A helical minibinder against the molybdenum carrier protein

The starting design is a 64-residue minibinder that lays its second and third helices, and the loop between them, across a strand and a helix of its target, the molybdenum carrier protein.

Target sequence: MIQKVVTGGQTGAEQAAWVAARRAGIVTAGYMPHGFLTEDGPAPRVGALYGAIEFPMDDARRIRANLRRADGLFWFGDPDSTEAADTFAACRELAKPFLTINPGFTPPAEVVAWLSVFETATLVVAGDRASRAPRIGPLVEAFLDRTFAALRRAGMRDK

Starting design: SAAEEERARRRVLARARREARERYPDDPEKRRKALSFLDKLAANPLTAEQVQKIHDVLLEHLDQ

In silico complex, binder last:
């Protein structure tokens, strides 16, 4: 069962994942860029709220630091973007499974199937930032709300 | 070996894609979802056994 959600605190998919995780009672964490920087500017209050830590080095090292503490990654948004490609390369380098999700299309059953094989206690969420996908935040929140509810129901039936 | 595992993996993926097409001939939405998921599995460093197991679980959920 997912026990921790880790993100880089960026607008869009990453902050939405923290919101949904907190709503589900799941621990939040992550390394945010130096200065707690997001595309909306410094967000130290967001960092404090979700238990994030400022990371002093470049983004490539920061992403890998988040991944090293994780069992897998979900990518929300355009899977063909340069940011997605860089993220997937890091996942392959560190042998971390990753699942690409279109939050408006992908059924939550894919997450359930994925987790039937991968025991994921710590999940990294990455994805499109709000400037690239203005609707991504609410879609990711809704998807993860449904997914965490489905995982909770599956865990109760197994008991 | 690594080469043998990759060949086995490719065979499992190819068989799974054929199965998805045949299983849902009149349900293009389920067929599209199953095929899309197999593309995601192919992008991961998964063994043939892992691909097969995850695929089977998804089909179980799609079939209800």
């Amino acid at each position: 069962m997912i026990q921790k959600v880790v993100t880089g605190g960026q607008t869009g998919a990453e902050q939405a994942a923290w919101v949904a995780a907190r709503r589900a009672g799941i621990v939040t964490a992550g390394y945010m860029p130096h200065g707690f920087l997001t595309e909306d500017g410094p967000a130290p209050r967001v960092g404090a709220l979700y238990g994030a830590i400022e990371f002093p080095m470049d983004d490539a090292r920061r992403i890998r630091a988040n991944l090293r503490r994780a069992d897998g990654l979900f990518w929300f948004g355009d899977p063909d973007s340069t940011e997605a490609a860089d993220t997937f390369a890091a996942c392959r380098e560190l042998a971390k499974p990753f699942l690409t999700i279109n939050p408006g299309f992908t059924p939550p059953a894919e997450v359930v199937a994925w987790l039937s094989v991968f025991e994921t206690a710590t999940l990294v969420v990455a994805g499109d930032r709000a400037s690239r996908a203005p609707r991504i935040g609410p879609l990711v929140e809704a998807f993860l709300d449904r997914t965490f509810a489905a995982l909770r129901r599956a865990g109760m039936r197994d008991k | 070996s690594a080469a043998e595992e990759e060949r086995a993996r490719r065979r499992v993926l190819a068989r799974a894609r054929r199965e998805a097409r045949e299983r849902y001939p009149d349900d293009p939405e389920k067929r599209r979802k199953a095929l899309s998921f197999l593309d995601k599995l192919a992008a991961n460093p998964l063994t043939a056994e892992q691909v097969q197991k995850i695929h089977d679980v998804l089909l179980e959920h799609l079939d209800q």

All structures and effects on binding described here are computed predictions, with no laboratory measurement behind them.

From the binder's second helix, Phe37 and Leu41 reach a largely hydrophobic patch around target Leu99, Ala113 and Trp114, while Lys40 pairs with target Glu110. Asn44 in the binder's loop meets the target strand at Phe98. The third helix runs along the target helix, from binder Gln50 beside target Phe118 to binder His61 beside target Ala109. Each variant is built on and compared with the template, meaning the best design so far.

The first variant, Q50F, is less likely to bind, by the model. Binder Gln50 rests against target Val117 and Phe118, which look like reasonable partners for an aromatic ring. The variant cannot be placed reliably on the target, however, so its contacts offer no explanation.

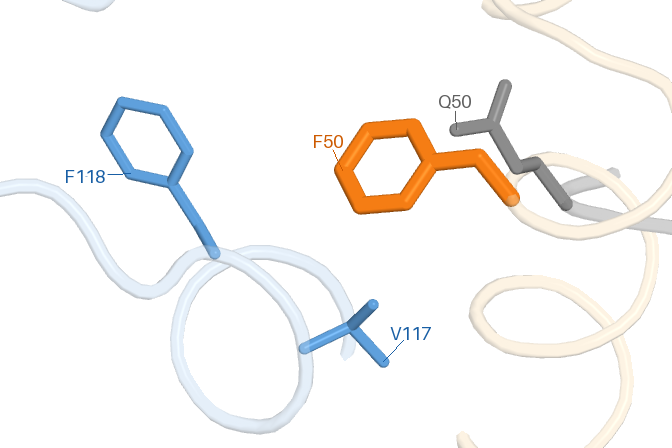
Q50F beside target Val117 and Phe118, with the old side chain in gray, the new one in orange and target residues in blue. Each close-up shows one of several predicted models, with close polar atoms joined by dashes; only those that persist from model to model count as bonds in the text.

K40T is predicted to destabilize the complex severely. Binder Lys40 lies along target Leu99 and Thr100, hydrogen bonds to the Thr100 backbone and forms a salt bridge with Glu110. No dependable arrangement emerges with threonine, which is uncharged and probably too short to reach those polar partners.

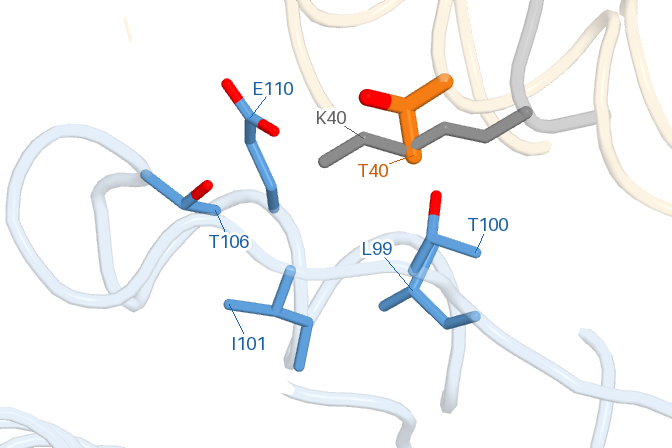
K40T with target Leu99, Thr100 and Glu110.

With I54Y, the model makes binding less likely. Binder Ile54 sits among target Ala113, Trp114, Val117 and Phe118, where the helices face each other. The variant's position is uncertain, but a reasonable inference is that tyrosine needs more room than this gap offers.

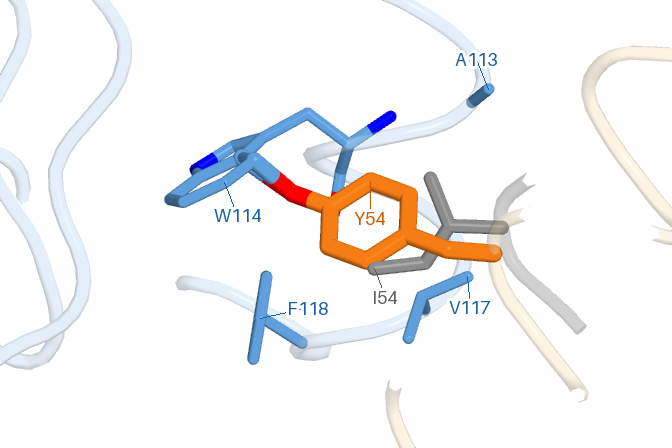
I54Y among target Ala113, Trp114, Val117 and Phe118.

The replacement F37V brings a large predicted loss of stability. The binder's phenyl ring spans target Leu99, Glu110 and Ala113, and without it the model finds no convincing fit. Valine is also hydrophobic, so the ring's reach and broad surface are probably what matter.

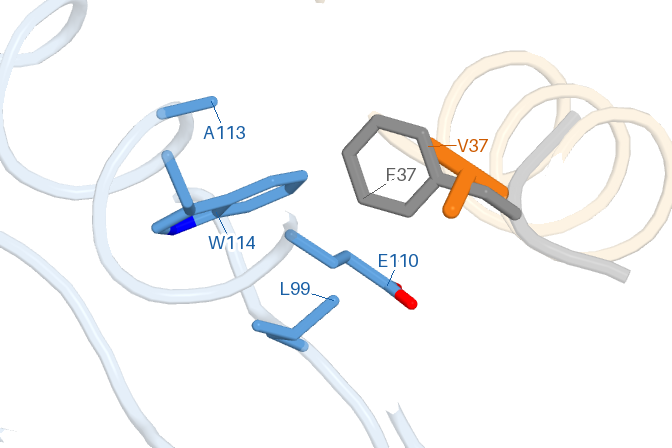
F37V facing target Leu99, Glu110, Ala113 and Trp114.

In the binder's loop, N44I lowers the modelled likelihood of binding. Asn44 hydrogen bonds to the backbone of target Phe98 and touches both that residue and Trp114. An isoleucine side chain cannot make this bond, a plausible cause of the loss, though the variant's own contacts are unresolved.

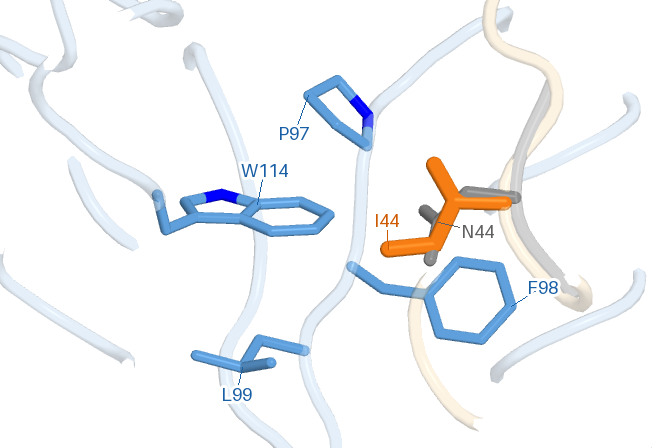
N44I laid onto the template's pose, near target Pro97, Phe98, Leu99 and Trp114.

L41H is far less likely to bind, by the model. Binder Leu41 leans on target Trp114, whereas the histidine variant has no well-defined seat. A flat, polar imidazole may be costly to bury where an aliphatic side chain lay.

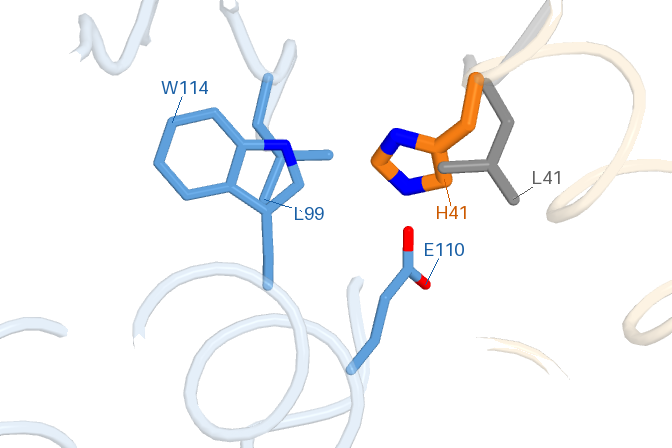
L41H with target Leu99, Glu110 and Trp114.

N44W strongly destabilizes the predicted complex. Asparagine's compact amide, bonded to the backbone of target Phe98, gives way to a bulky indole. The resulting geometry is unreliable, but tryptophan seems unlikely to reproduce that bond and may crowd the loop away from the strand.

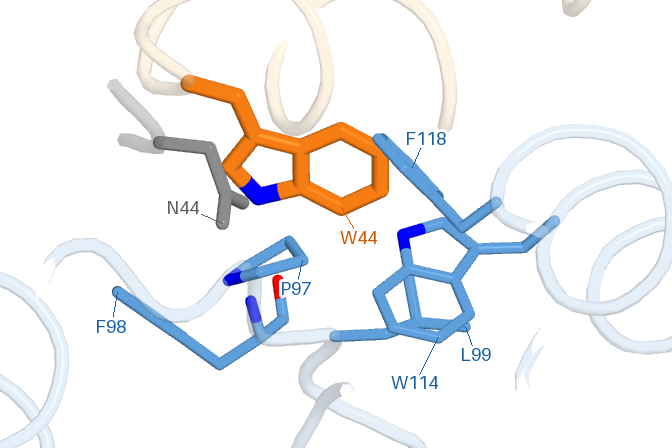
N44W near target Pro97, Phe98, Trp114 and Phe118.

For N44V, the predicted chance of binding falls sharply. Again the binder cannot be placed with certainty. Valine is small, so bulk alone is an unlikely cause, and like isoleucine it has no side-chain group to bond with target Phe98. The contacts do not explain why it fares worse than isoleucine.

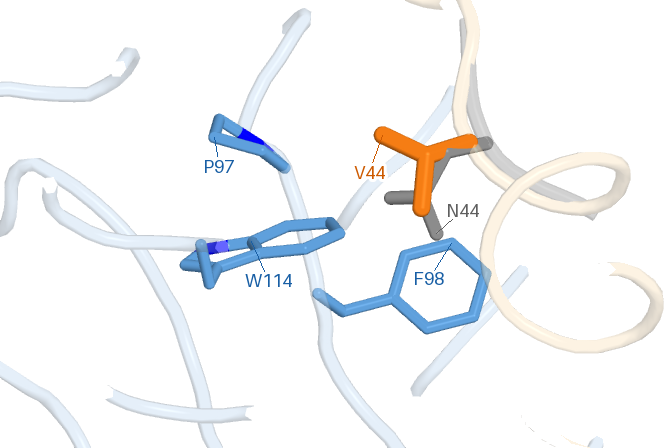
N44V superimposed on the template's pose, with target Pro97, Phe98 and Trp114.

L46M leaves predicted binding essentially unchanged. Methionine keeps leucine's contact with target Phe118 and adds Trp114, and the binder's loop picks up target Ala95 and Pro97. Meanwhile binder Arg32, Lys40 and Ile54 lose their packing against target Phe105, Leu99 and Trp114, respectively. Gains and losses appear to cancel, and the starting design remains the template.

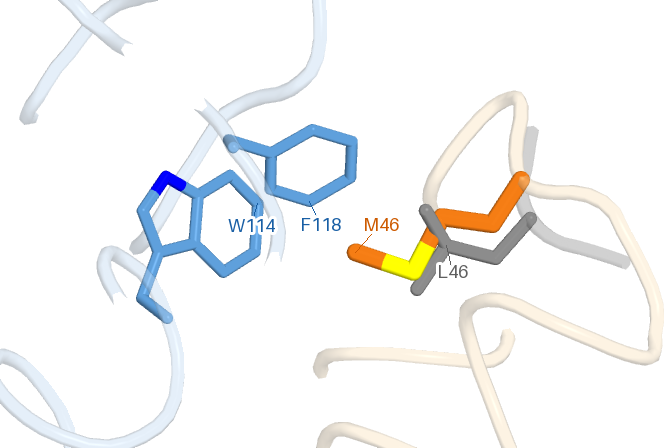
L46M beside target Trp114 and Phe118.

The pair K40H+K53F is predicted to destabilize the complex greatly. It removes both the lysine that bonds to target Thr100 and Glu110 and the one resting on target Val117, leaving no trustworthy structure. The earlier threonine result makes binder position 40 a suspect, but the two effects cannot be separated here.

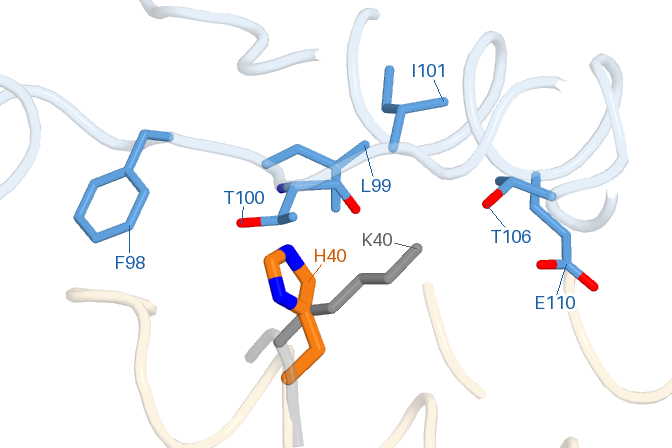
K40H with target Leu99, Thr100, Ile101 and Glu110.

K40N, on its own, makes binding much less likely in the model. Asparagine can form hydrogen bonds, yet this variant also fails to settle into a clear position. The site seems to need lysine's length and positive charge to engage the backbone of target Thr100 and the carboxylate of Glu110 together.

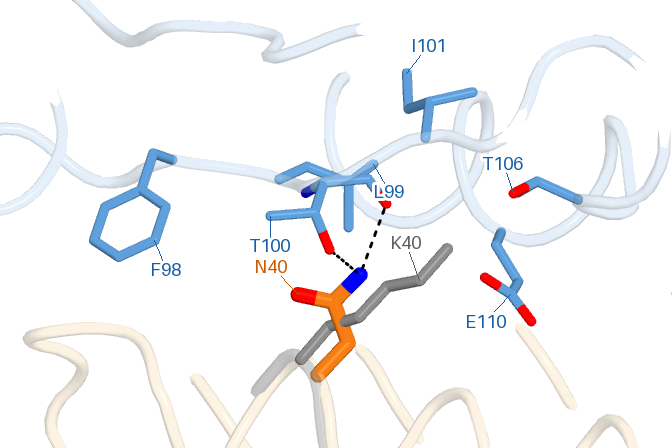
K40N near target Leu99, Thr100, Thr106 and Glu110.

N44S is predicted to stabilize the complex greatly, and it becomes the template. Serine keeps the hydrogen bond to the backbone of target Phe98 while letting go of Trp114. Next door, binder Pro45 now lies against target Arg92, Ala95 and Lys96, although binder Arg32 leaves target Phe105 and binder Gln50 leaves target Val117. A shorter polar side chain probably lets the loop sit closer while preserving the bond, a combination that isoleucine, valine and tryptophan cannot offer.

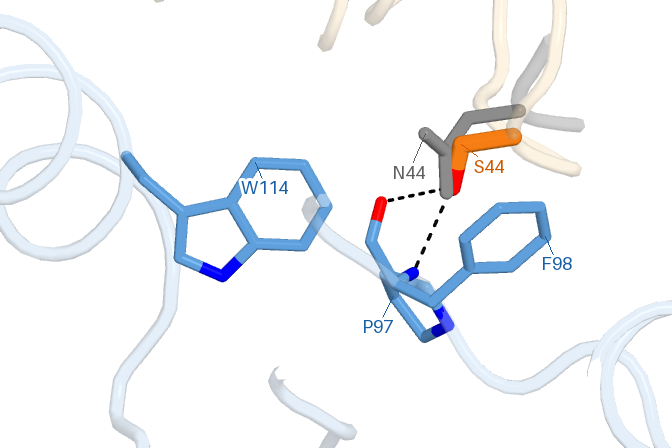
N44S beside target Pro97, Phe98 and Trp114.

Adding H61L makes the design more likely to bind, by the model, and the replacement is carried forward. Binder His61 touches only target Ala109, whereas leucine also reaches Val112 and Ala113. These small nonpolar residues plausibly suit an aliphatic partner better than an imidazole. Elsewhere, binder Lys33 picks up contact with target Pro107.

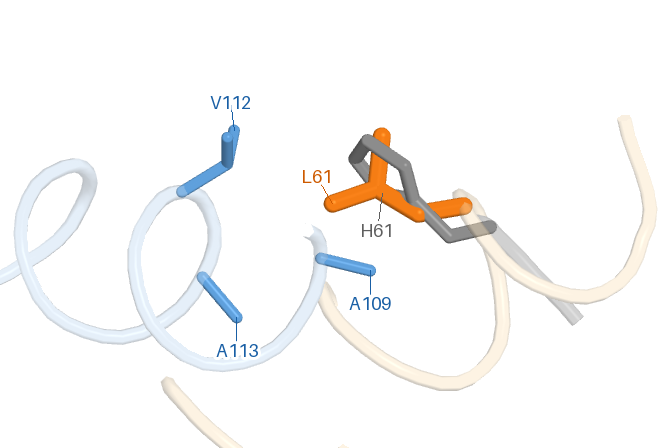
H61L facing target Ala109, Val112 and Ala113.

K33L makes no appreciable difference to predicted stability, so the template keeps its lysine. Either side chain meets target Pro107, and the variant loses some packing between binder Phe37 and target Ala113 and between binder Lys40 and target Glu110. Extra hydrophobicity apparently buys little here.

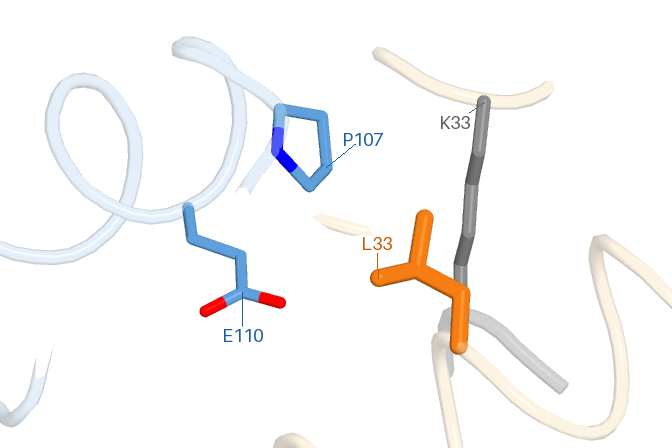
K33L with target Pro107 and Glu110.

L46S destabilizes the modelled complex, and the template stands. By now binder Leu46 touches target Pro97, Trp114 and Phe118, of which serine retains only Phe118. Binder Leu41 gains target Phe118 and binder Gln50 regains target Val117, but binder Lys33, Phe37 and Lys40 each lose some packing. In this setting, the new contacts seem not to repay the lost hydrophobic surface.

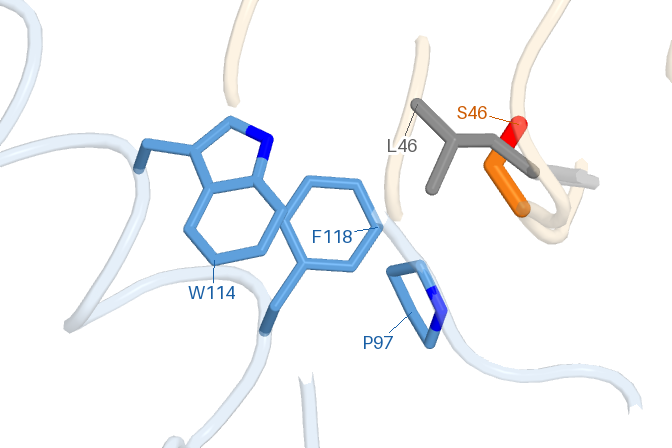
L46S near target Pro97, Trp114 and Phe118.

The combination L46S+I54A is more likely to bind, by the model, and both replacements enter the template. Binder Ser46 again touches only target Phe118, and Ala54 keeps just Val117 of isoleucine's target partners. Binder Phe37 now reaches target Trp114, while binder Leu41 moves from that tryptophan to target Phe118. Binder Gln50 gains target Val117, and binder Leu58 loses target Glu110.

Since L46S alone is unfavorable, I54A accounts for the turnaround, at least when serine occupies position 46. Trimming the side chain between the helices may let the binder reseat itself, which would also fit the poor result with tyrosine. Whether alanine would help with Leu46 still present is untested.

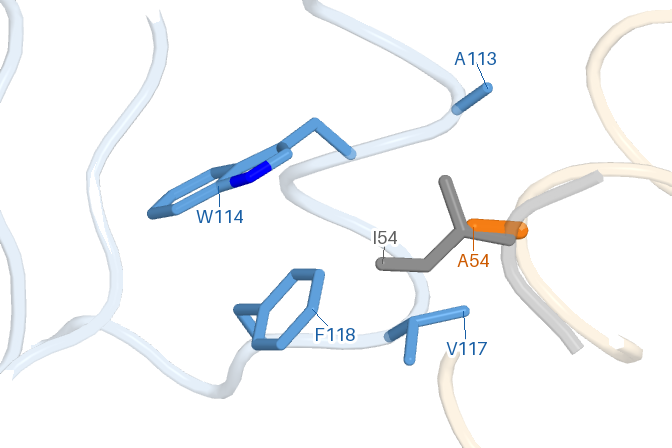
I54A among target Ala113, Trp114, Val117 and Phe118.

With K33D, the predicted likelihood of binding stays about level, and the template is kept. Aspartate touches target Pro107 just as lysine does. Positive, negative and nonpolar side chains all fare similarly at binder position 33, suggesting that this contact depends little on their chemistry.

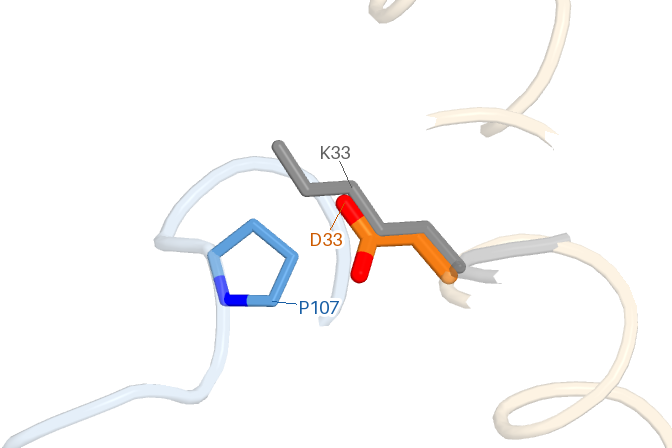
K33D beside target Pro107.

The best design overall is N44S+L46S+I54A+H61L. By the model it is far more likely to bind than the starting design, and its interface is predicted with confidence.

Final design: SAAEEERARRRVLARARREARERYPDDPEKRRKALSFLDKLAASPSTAEQVQKAHDVLLELLDQ

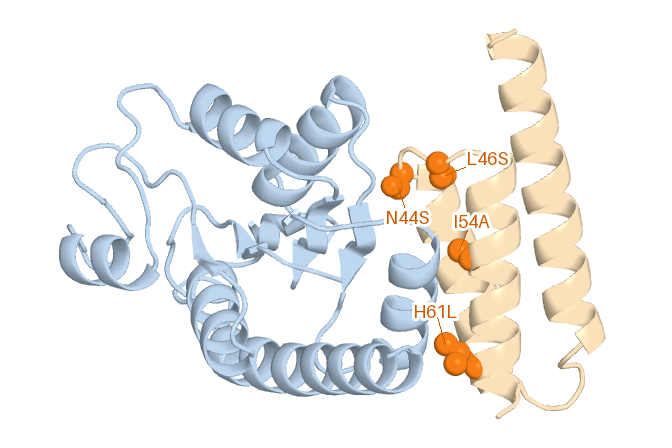
The whole final complex, with the target in pale blue, the binder in pale orange and side chains that differ from the start as orange spheres.

Against this target, the predictions favor a binder anchored by its second helix. That means a broad aromatic ring at position 37 over target Leu99, Ala113 and Trp114, a long, positive side chain at 40 for target Glu110 and the Thr100 backbone, and a nonpolar leucine at 41. Valine at 37, threonine or asparagine at 40 and histidine at 41 all carry large predicted penalties. In the binder's loop, position 44 does best as a small polar residue that bonds to the backbone of target Phe98, with binder Pro45 nestled against the target alongside it. Branched hydrophobic residues and tryptophan are disfavored at 44.

Along the binder's third helix, the predictions favor leucine at 61 for the nonpolar patch around target Ala109 and Val112, and a small alanine at 54 together with serine at loop position 46. They argue against that serine without the alanine, and against phenylalanine at 50 or tyrosine at 54, while position 33 is tolerant. Even where the target surface is hydrophobic, the predictions favor side chains sized to the available space over added bulk.